Mutating a nanobody against a Rhodospirillaceae GTP-binding protein

The target was a GTP-binding protein from Rhodospirillaceae bacterium: MGTHHDLAQDFPELKDDIHAMKMADAHFRRLAEEYEAVCKELHRAQDGAGVMDDAHAEELKKQRVTLKDDLFAMLRLHQAAQQKAAV

The starting nanobody, numbered sequentially and not by an antibody scheme, was: QVQLVESGGGLVQAGDSLRLSCAASGRTDSIRVMGWFRQAPGKERERVASIFVPGGRIDYADSVKGRFTISRDNAKRTLYLQMNTLKPEDTAVYYCAAYTFGGEVYWGQGTQVTVSS

The predicted pose of the binder on its target:
Amino acid sequence: MGTHHDLAQDFPELKDDIHAMKMADAHFRRLAEEYEAVCKELHRAQDGAGVMDDAHAEELKKQRVTLKDDLFAMLRLHQAAQQKAAV
Amino acid sequence: QVQLVESGGGLVQAGDSLRLSCAASGRTDSIRVMGWFRQAPGKERERVASIFVPGGRIDYADSVKGRFTISRDNAKRTLYLQMNTLKPEDTAVYYCAAYTFGGEVYWGQGTQVTVSS
């Protein structure tokens, strides 16, 4: 289910790593789903499908930034852990 | 530069508890994420728990959720892993890791945890 709210669209060079982590790490998958849900909610407000006050929208935008940064950090840590395991 | 030193590993029996420490030094104000990973012989190094400095988000691997608790003492620059209800499958070398705002990853030397039945 690729959407406009997909983490891979933000980090196209990491698309394969994101896919692998979603399959291998249930917690990463849940956090990625949270990110996608926040993006979808903000997108719906922009399209006029929902009404959202400015304070709520601001909070969601902050959450989106934090979730994106956290997911990126998890990806980098995963890459580093795989390098330590490499033969 | 960040330096990480783990301690607190040892040999325990199934059902016991153990507390790991990771002392961080150097440019610790640059740390974005700290976490615990573990590696059993012949297996890949796997994530156990993470704590994210901004916002304080804490994440656990499903296999340790409810049994392990990650925490951080900012004043002492120390990361902890409280491991309760230990099982033989928790046997591994446990590594402290740090990811910085500059994009660097640092690892400690590791501390052995062995859980006998």
């Amino acid at each position: 289910m690729g959407t406009h709210h997909d983490l891979a669209q933000d980090f196209p060079e990491l698309k394969d790593d994101i896919h692998a982590m979603k399959m291998a790490d249930a917690h990463f998958r849940r956090l990625a789903e949270e990110y996608e849900a926040v993006c979808k909610e903000l997108h719906r407000a922009q399209d006029g499908a929902g009404v959202m006050d400015d304070a709520h929208a601001e909070e969601l935008k902050k959450q989106r930034v934090t979730l994106k940064d956290d997911l990126f950090a998890m990806l980098r840590l995963h890459q580093a852990a795989q390098q330590k395991a490499a033969v | 530069q960040v330096q990480l030193v783990e301690s607190g590993g040892g040999l325990v029996q199934a059902g016991d508890s153990l507390r790991l420490s990771c002392a961080a030094s150097g440019r610790t104000d640059s740390i974005r994420v700290m976490g615990w990973f573990r590696q059993a012989p012949g297996k890949e190094r796997e994530r156990v728990a993470s704590i994210f400095v901004p916002g304080g988000r804490i994440d656990y691997a499903d296999s340790v959720k409810g049994r392990f608790t990650i925490s951080r003492d900012n004043a002492k620059r120390t990361l902890y892993l409280q491991m309760n209800t230990l099982k033989p499958e928790d046997t591994a070398v446990y590594y402290c890791a740090a990811y910085t705002f500059g994009g660097e990853v640092y690892w400690g030397q590791g501390t052995q945890v062995t859980v006998s039945s």

None of these binders was made or assayed, so every structure and outcome is a prediction.

The first trial made G103→A in the binder's CDR3, and the modelled interaction got weaker. Glycine had made no stable contact, whereas alanine formed a backbone hydrogen bond to target R76. That apparent gain did not explain the result, and the starting sequence remained the working design.

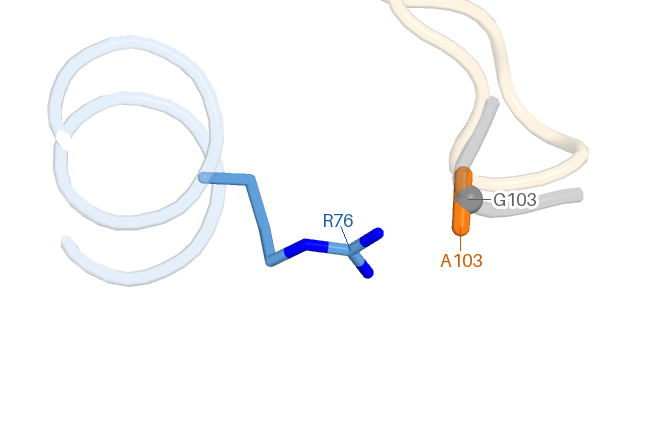
G103→A beside target R76, with the old side chain in gray, the new one in orange and the target in blue. Here and below, any dashes link polar atoms that lie close in one sampled model; a bond that most other predictions lack is treated as absent in the text.

In trial 2, D59→W in CDR2 was predicted to be harmful. Aspartate had both rested against target H27 and hydrogen-bonded to it. Tryptophan still lay against the histidine but lost the bond, and its large ring may have been hard to accommodate.

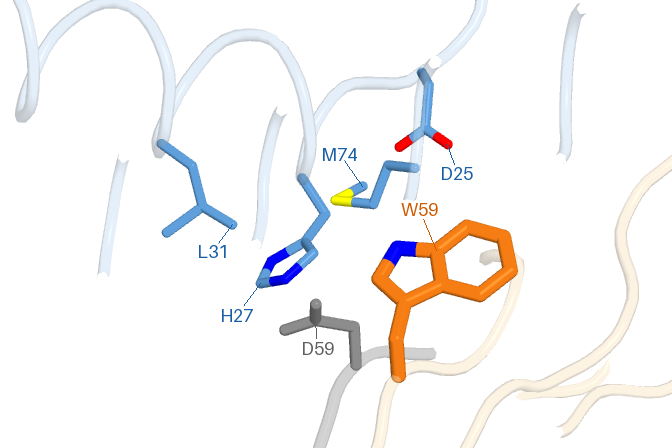
D59→W with target D25, H27, L31 and M74.

Trial 3, V105→M in CDR3, left the modelled interaction much weaker. Valine had fitted against L77 and A80 on a target helix, but with methionine the binder could not be placed reliably. A short, branched side chain may suit that hydrophobic patch better than a long, flexible one.

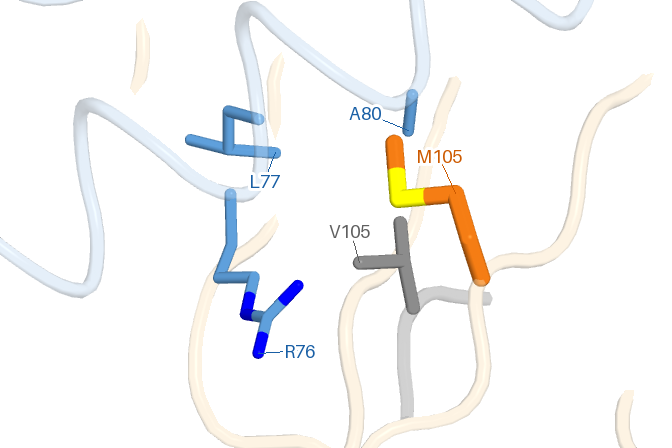
V105→M with target R76, L77 and A80.

Trial 4 combined F52→R/D59→E/V105→T and was predicted to be very harmful. The original residues had touched target D70 and M74 (from F52 in CDR2), H27 (from D59), and L77 and A80 (from V105). No dependable binding arrangement emerged for the mutant, and no single mutation could be blamed.

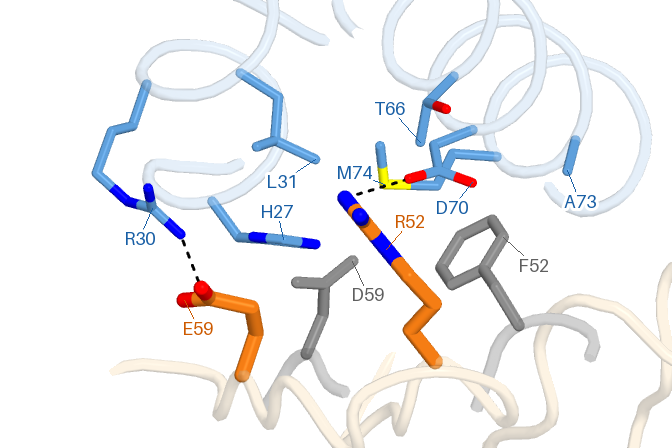
F52→R and D59→E with target H27, R30, L31, T66, D70, A73 and M74.

With Y99→D in CDR3, trial 5 greatly weakened the modelled interaction. Tyrosine had lain across target A73, R76 and L77, and without it the binder's position became uncertain. Aspartate probably covered too little of this largely nonpolar surface while bringing a charge that is costly to bury.

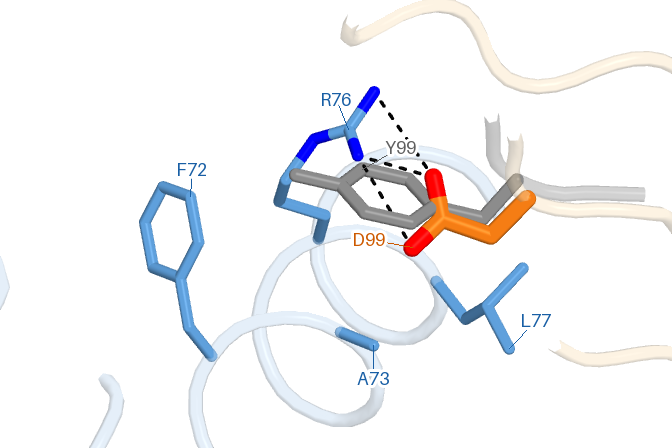
Y99→D with target F72, A73, R76 and L77.

Trial 6 tried F52→M, which was predicted to be harmful. The phenylalanine ring had rested on target D70 and M74, while the methionine variant gave no trustworthy complex to inspect. Hydrophobic character alone was apparently not enough to replace it.

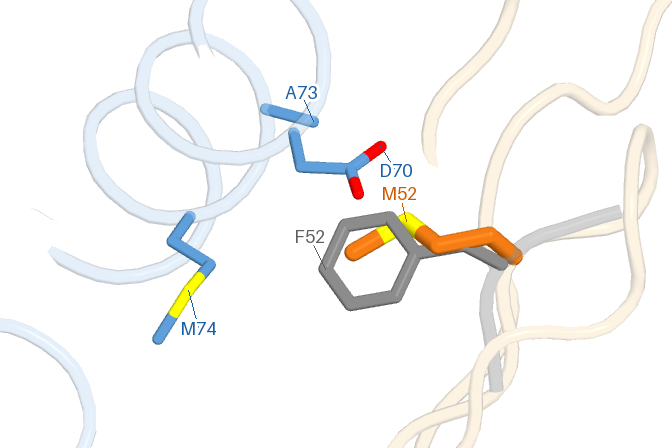
F52→M with target D70, A73 and M74.

Trial 7 combined G55→S/Y99→M/G103→A, and the modelled interaction got stronger. In CDR2, S55 gave a hydrogen bond to target D70 where glycine had made no lasting contact. M99 kept tyrosine's contacts with target A73 and R76 but traded L77 for F72, while A103 touched F72 and made a backbone hydrogen bond to R76. Binder V33 and F52 also came to rest on target A73.

A hydroxyl is a natural partner for a carboxylate, and methionine fits well against aromatic rings, but neither mutation was tried alone. Since G103→A by itself had been unfavorable, the gain presumably came from its companions or from the combination. All three mutations entered the working design.

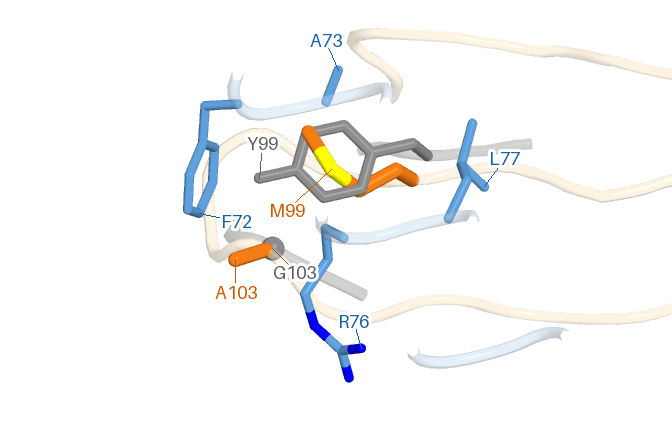
Y99→M and G103→A with target F72, A73, R76 and L77.

In trial 8, V33→T in CDR1 was predicted to be harmless, with no clear benefit. Valine had touched target A73 and L77, and the similarly sized but more polar threonine kept only A73. The L77 contact from this position seemed to matter little, and the mutation was not carried forward.

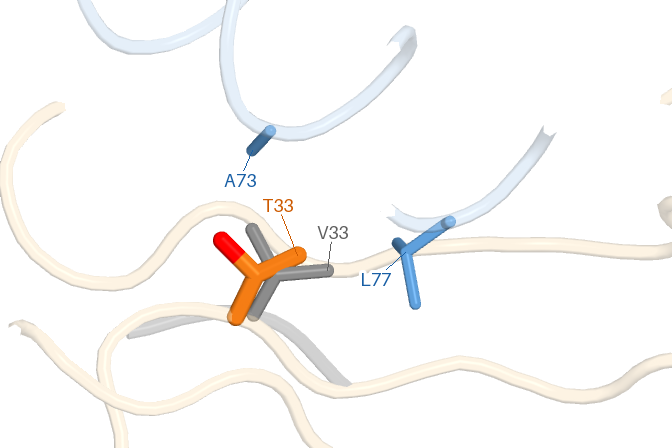
V33→T with target A73 and L77.

Trial 9 made D59→G, which was predicted to be helpful. Glycine gave up the hydrogen bond to target H27 and hardly reached that residue, so the contacts did not account for the gain. Removing the side chain may have relieved crowding or the cost of partly burying a charge. G59 joined the working design.

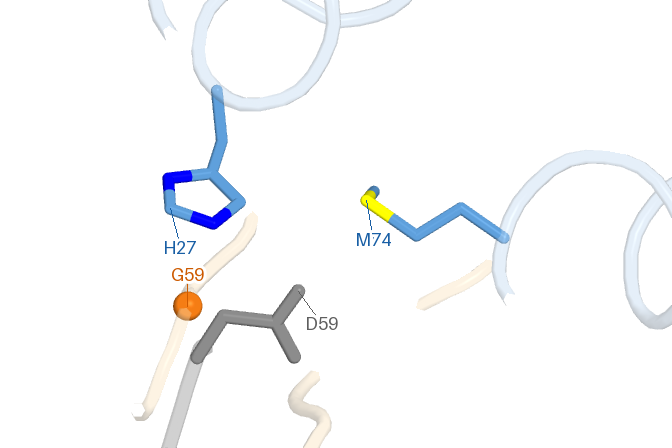
D59→G with target H27 and M74.

After R57→L in CDR2, in trial 10, the modelled interaction was weaker. Arginine had leaned on target L31 and formed a salt bridge with D70. Leucine kept L31 and added H27 but could not pair with the acid, which suggested that the salt bridge was worth more than the added nonpolar contact.

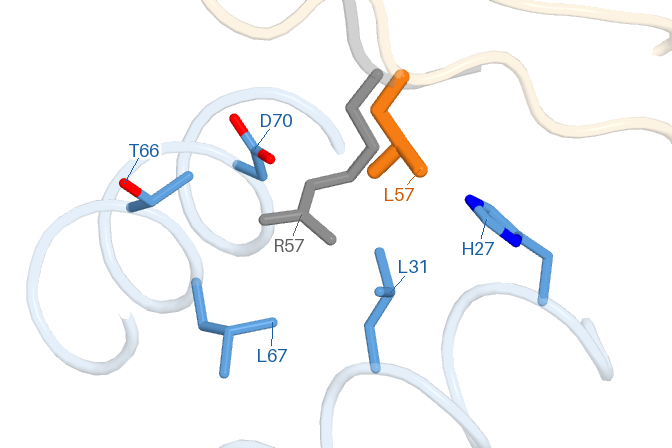
R57→L with target H27, L31, T66, L67 and D70.

Trial 11 brought R57→M/G59→I/V105→Y together, and the modelled interaction became far weaker. The mutations removed the charge that paired with target D70, put bulk back near H27, and enlarged the residue lying against R76, L77 and A80. Any of these could have contributed, but the complex was too uncertain to show new contacts.

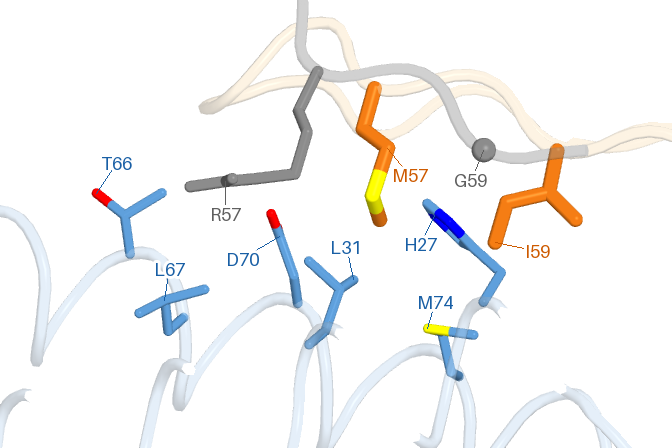
R57→M and G59→I with target H27, L31, T66, L67, D70 and M74.

Trial 12, V33→A, strengthened the modelled interaction. Alanine only grazed target A73 and L77, where valine had sat against both. Elsewhere, binder S55 gained contact with target T66, and binder R57 shifted from target L31 to L67. The smaller residue may have let CDR2 settle differently, which would also fit the lack of change with valine-sized threonine. A33 was kept in the working design.

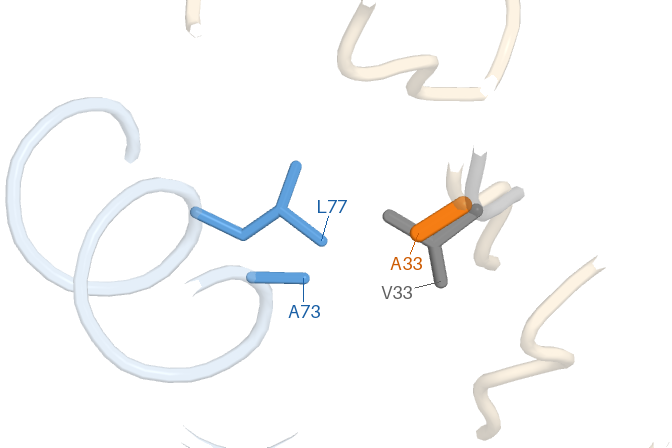
V33→A with target A73 and L77.

In trial 13, F52→L was predicted to be harmful. Leucine retained target D70 and M74 but lost the ring's contact with A73. Binder R47 also lost target M74, binder S55 and R57 lost their contacts with target T66, and R57 regained target L31. A seemingly conservative swap thus altered contacts well beyond its own site.

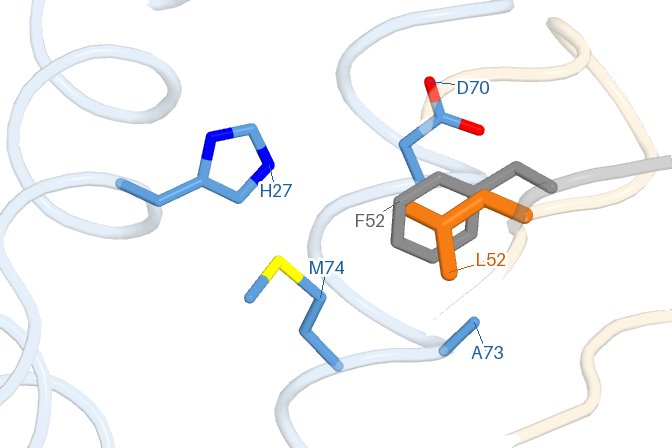
F52→L with target H27, D70, A73 and M74.

Trial 14 made R57→H/I58→L/V105→T, and the modelled interaction got weaker. Histidine, shorter and mostly uncharged, replaced the salt bridge to target D70 with a hydrogen bond and lost T66 and L67. Binder S55 lost target T66 as well. Position 58 in CDR2 only skimmed target H27 with either residue, and T105 kept target L77 and A80 but not R76. Losing arginine was a plausible cause, given trial 10, though it was not isolated here.

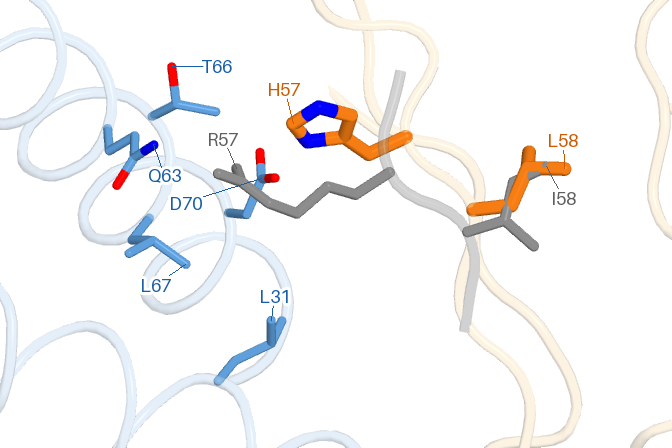
R57→H and I58→L with target L31, Q63, T66, L67 and D70.

With F52→N, trial 15 left the modelled interaction about the same. Asparagine touched target D70 but neither A73 nor M74, and the surrounding contacts shifted just as they had with leucine. The contacts therefore did not explain why asparagine was tolerated and leucine was not. The working design retained F52.

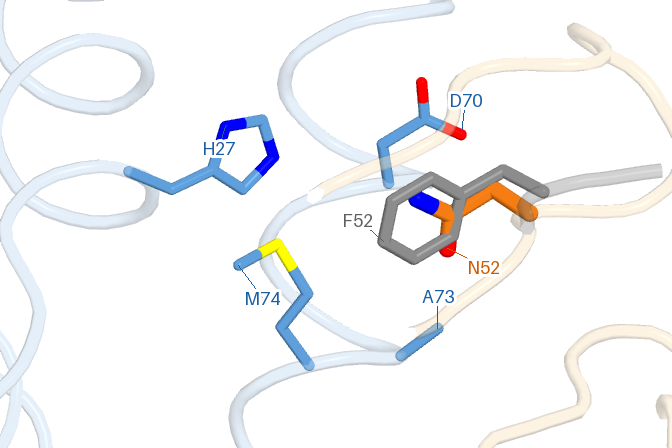
F52→N with target H27, D70, A73 and M74.

Trial 16 tried A103→S, which was predicted to be harmless but no improvement. Serine lay against target F72 as alanine had, and its hydroxyl found no new partner on the target. Alanine stayed.

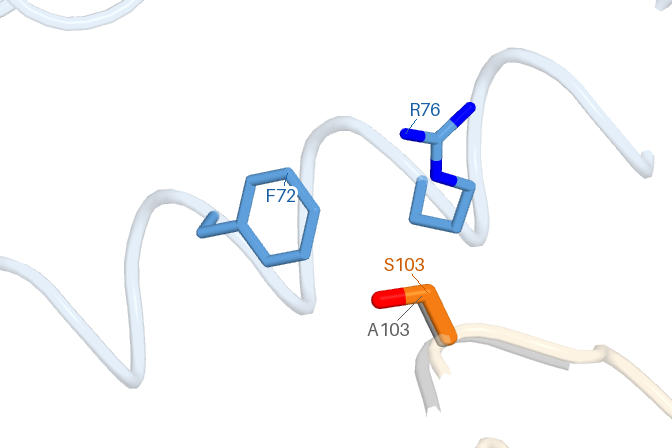
A103→S with target F72 and R76.

In trial 17, A103→W made no appreciable difference to the modelled interaction. Tryptophan kept target F72 and spread onto D69 and A73, while binder V105 lost target R76. There was evidently room for a large ring, but covering more surface brought no net benefit, and the mutation was not adopted.

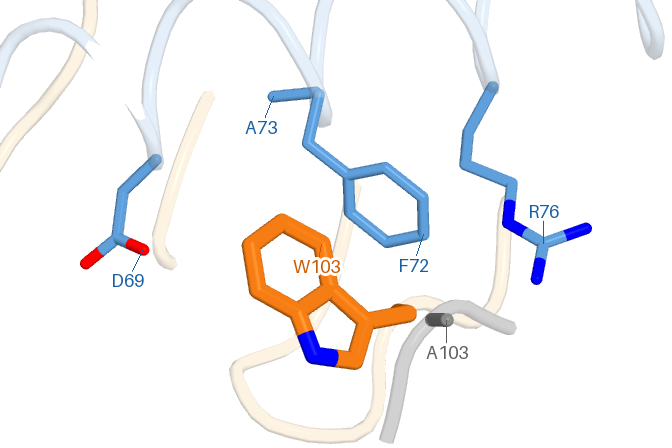
A103→W with target D69, F72, A73 and R76.

Trial 18 combined I58→T/M99→Y/A103→G and was predicted to be harmful. T58 stayed at the fringe of target H27. The restored tyrosine added target F72 to methionine's contacts with A73, R76 and L77, while the restored glycine traded F72 for a backbone hydrogen bond to R76. Binder S55 lost target T66, binder V105 lost target R76, and binder R45 came near the like charge of target K84. The result hinted that M99 and A103 were useful as a pair, although I58→T could have contributed.

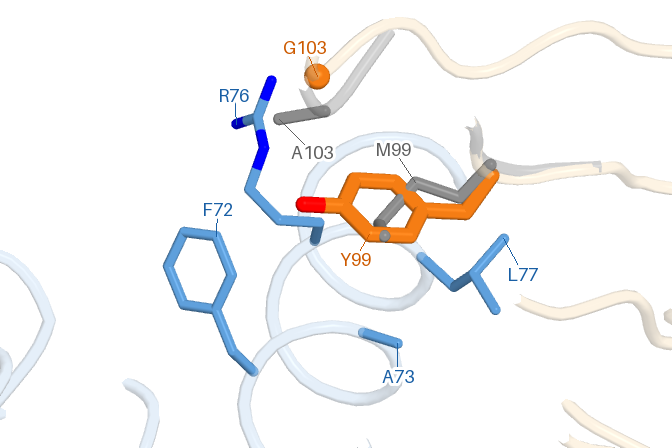
M99→Y and A103→G with target F72, A73, R76 and L77.

Trial 19 made F52→D/G59→L/A97→D, and the modelled interaction got much weaker. F52 had covered target D70, A73 and M74, while G59 and the CDR3 residue A97 had only brushed target H27 and L77, respectively. The mutant had no reliable placement. An acid near D70, bulk near H27 and a charge near L77 were all plausible but inseparable causes.

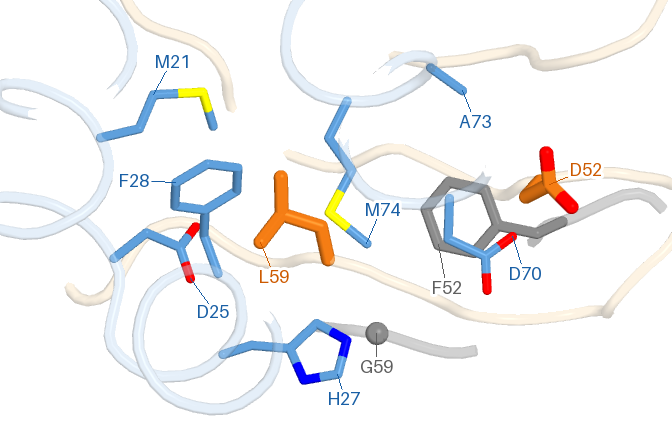
F52→D and G59→L with target M21, D25, H27, F28, D70, A73 and M74.

The best design was the working design from trial 12, carrying V33→A/G55→S/D59→G/Y99→M/G103→A. Its interface was confidently predicted, and its modelled interaction was far stronger than at the start.

Its sequence was: QVQLVESGGGLVQAGDSLRLSCAASGRTDSIRAMGWFRQAPGKERERVASIFVPSGRIGYADSVKGRFTISRDNAKRTLYLQMNTLKPEDTAVYYCAAMTFGAEVYWGQGTQVTVSS

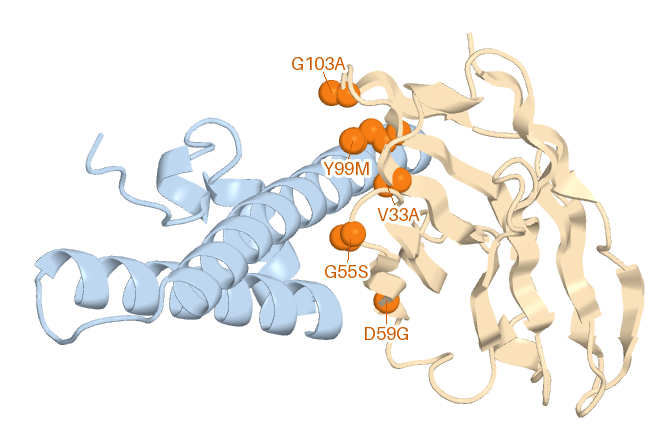
The final complex, with the target in pale blue, the binder in pale orange and the side chains that differ from the start as orange spheres.

Overall, the predictions favored a binder that followed the target's helical surface from T66 to A85, with polar partners at one end and mostly nonpolar ones further along. Around target D70 and T66, they favored a long, positive arginine at binder position 57, accompanied by the small hydrogen-bond donor S55. Across target F72, A73, R76, L77 and A80, they favored hydrophobic M99 and compact V105, with alanine, serine or tryptophan all acceptable at 103.

The binder's framework supplied the rest, although it was never mutated. F37, E44, R45 and W107 covered the target from L77 to A85, and R47 formed a salt bridge with target D25. Binder K65 remained near the like charge of target R30, at an untested cost.

The predictions also favored very small residues at binder positions 33 and 59, even at the price of direct contacts, and phenylalanine at 52, where only asparagine matched it among the replacements tried. They argued against removing the charge at 57, placing aspartate at 99, using leucine or methionine at 52, and adding bulk at 59 or 105.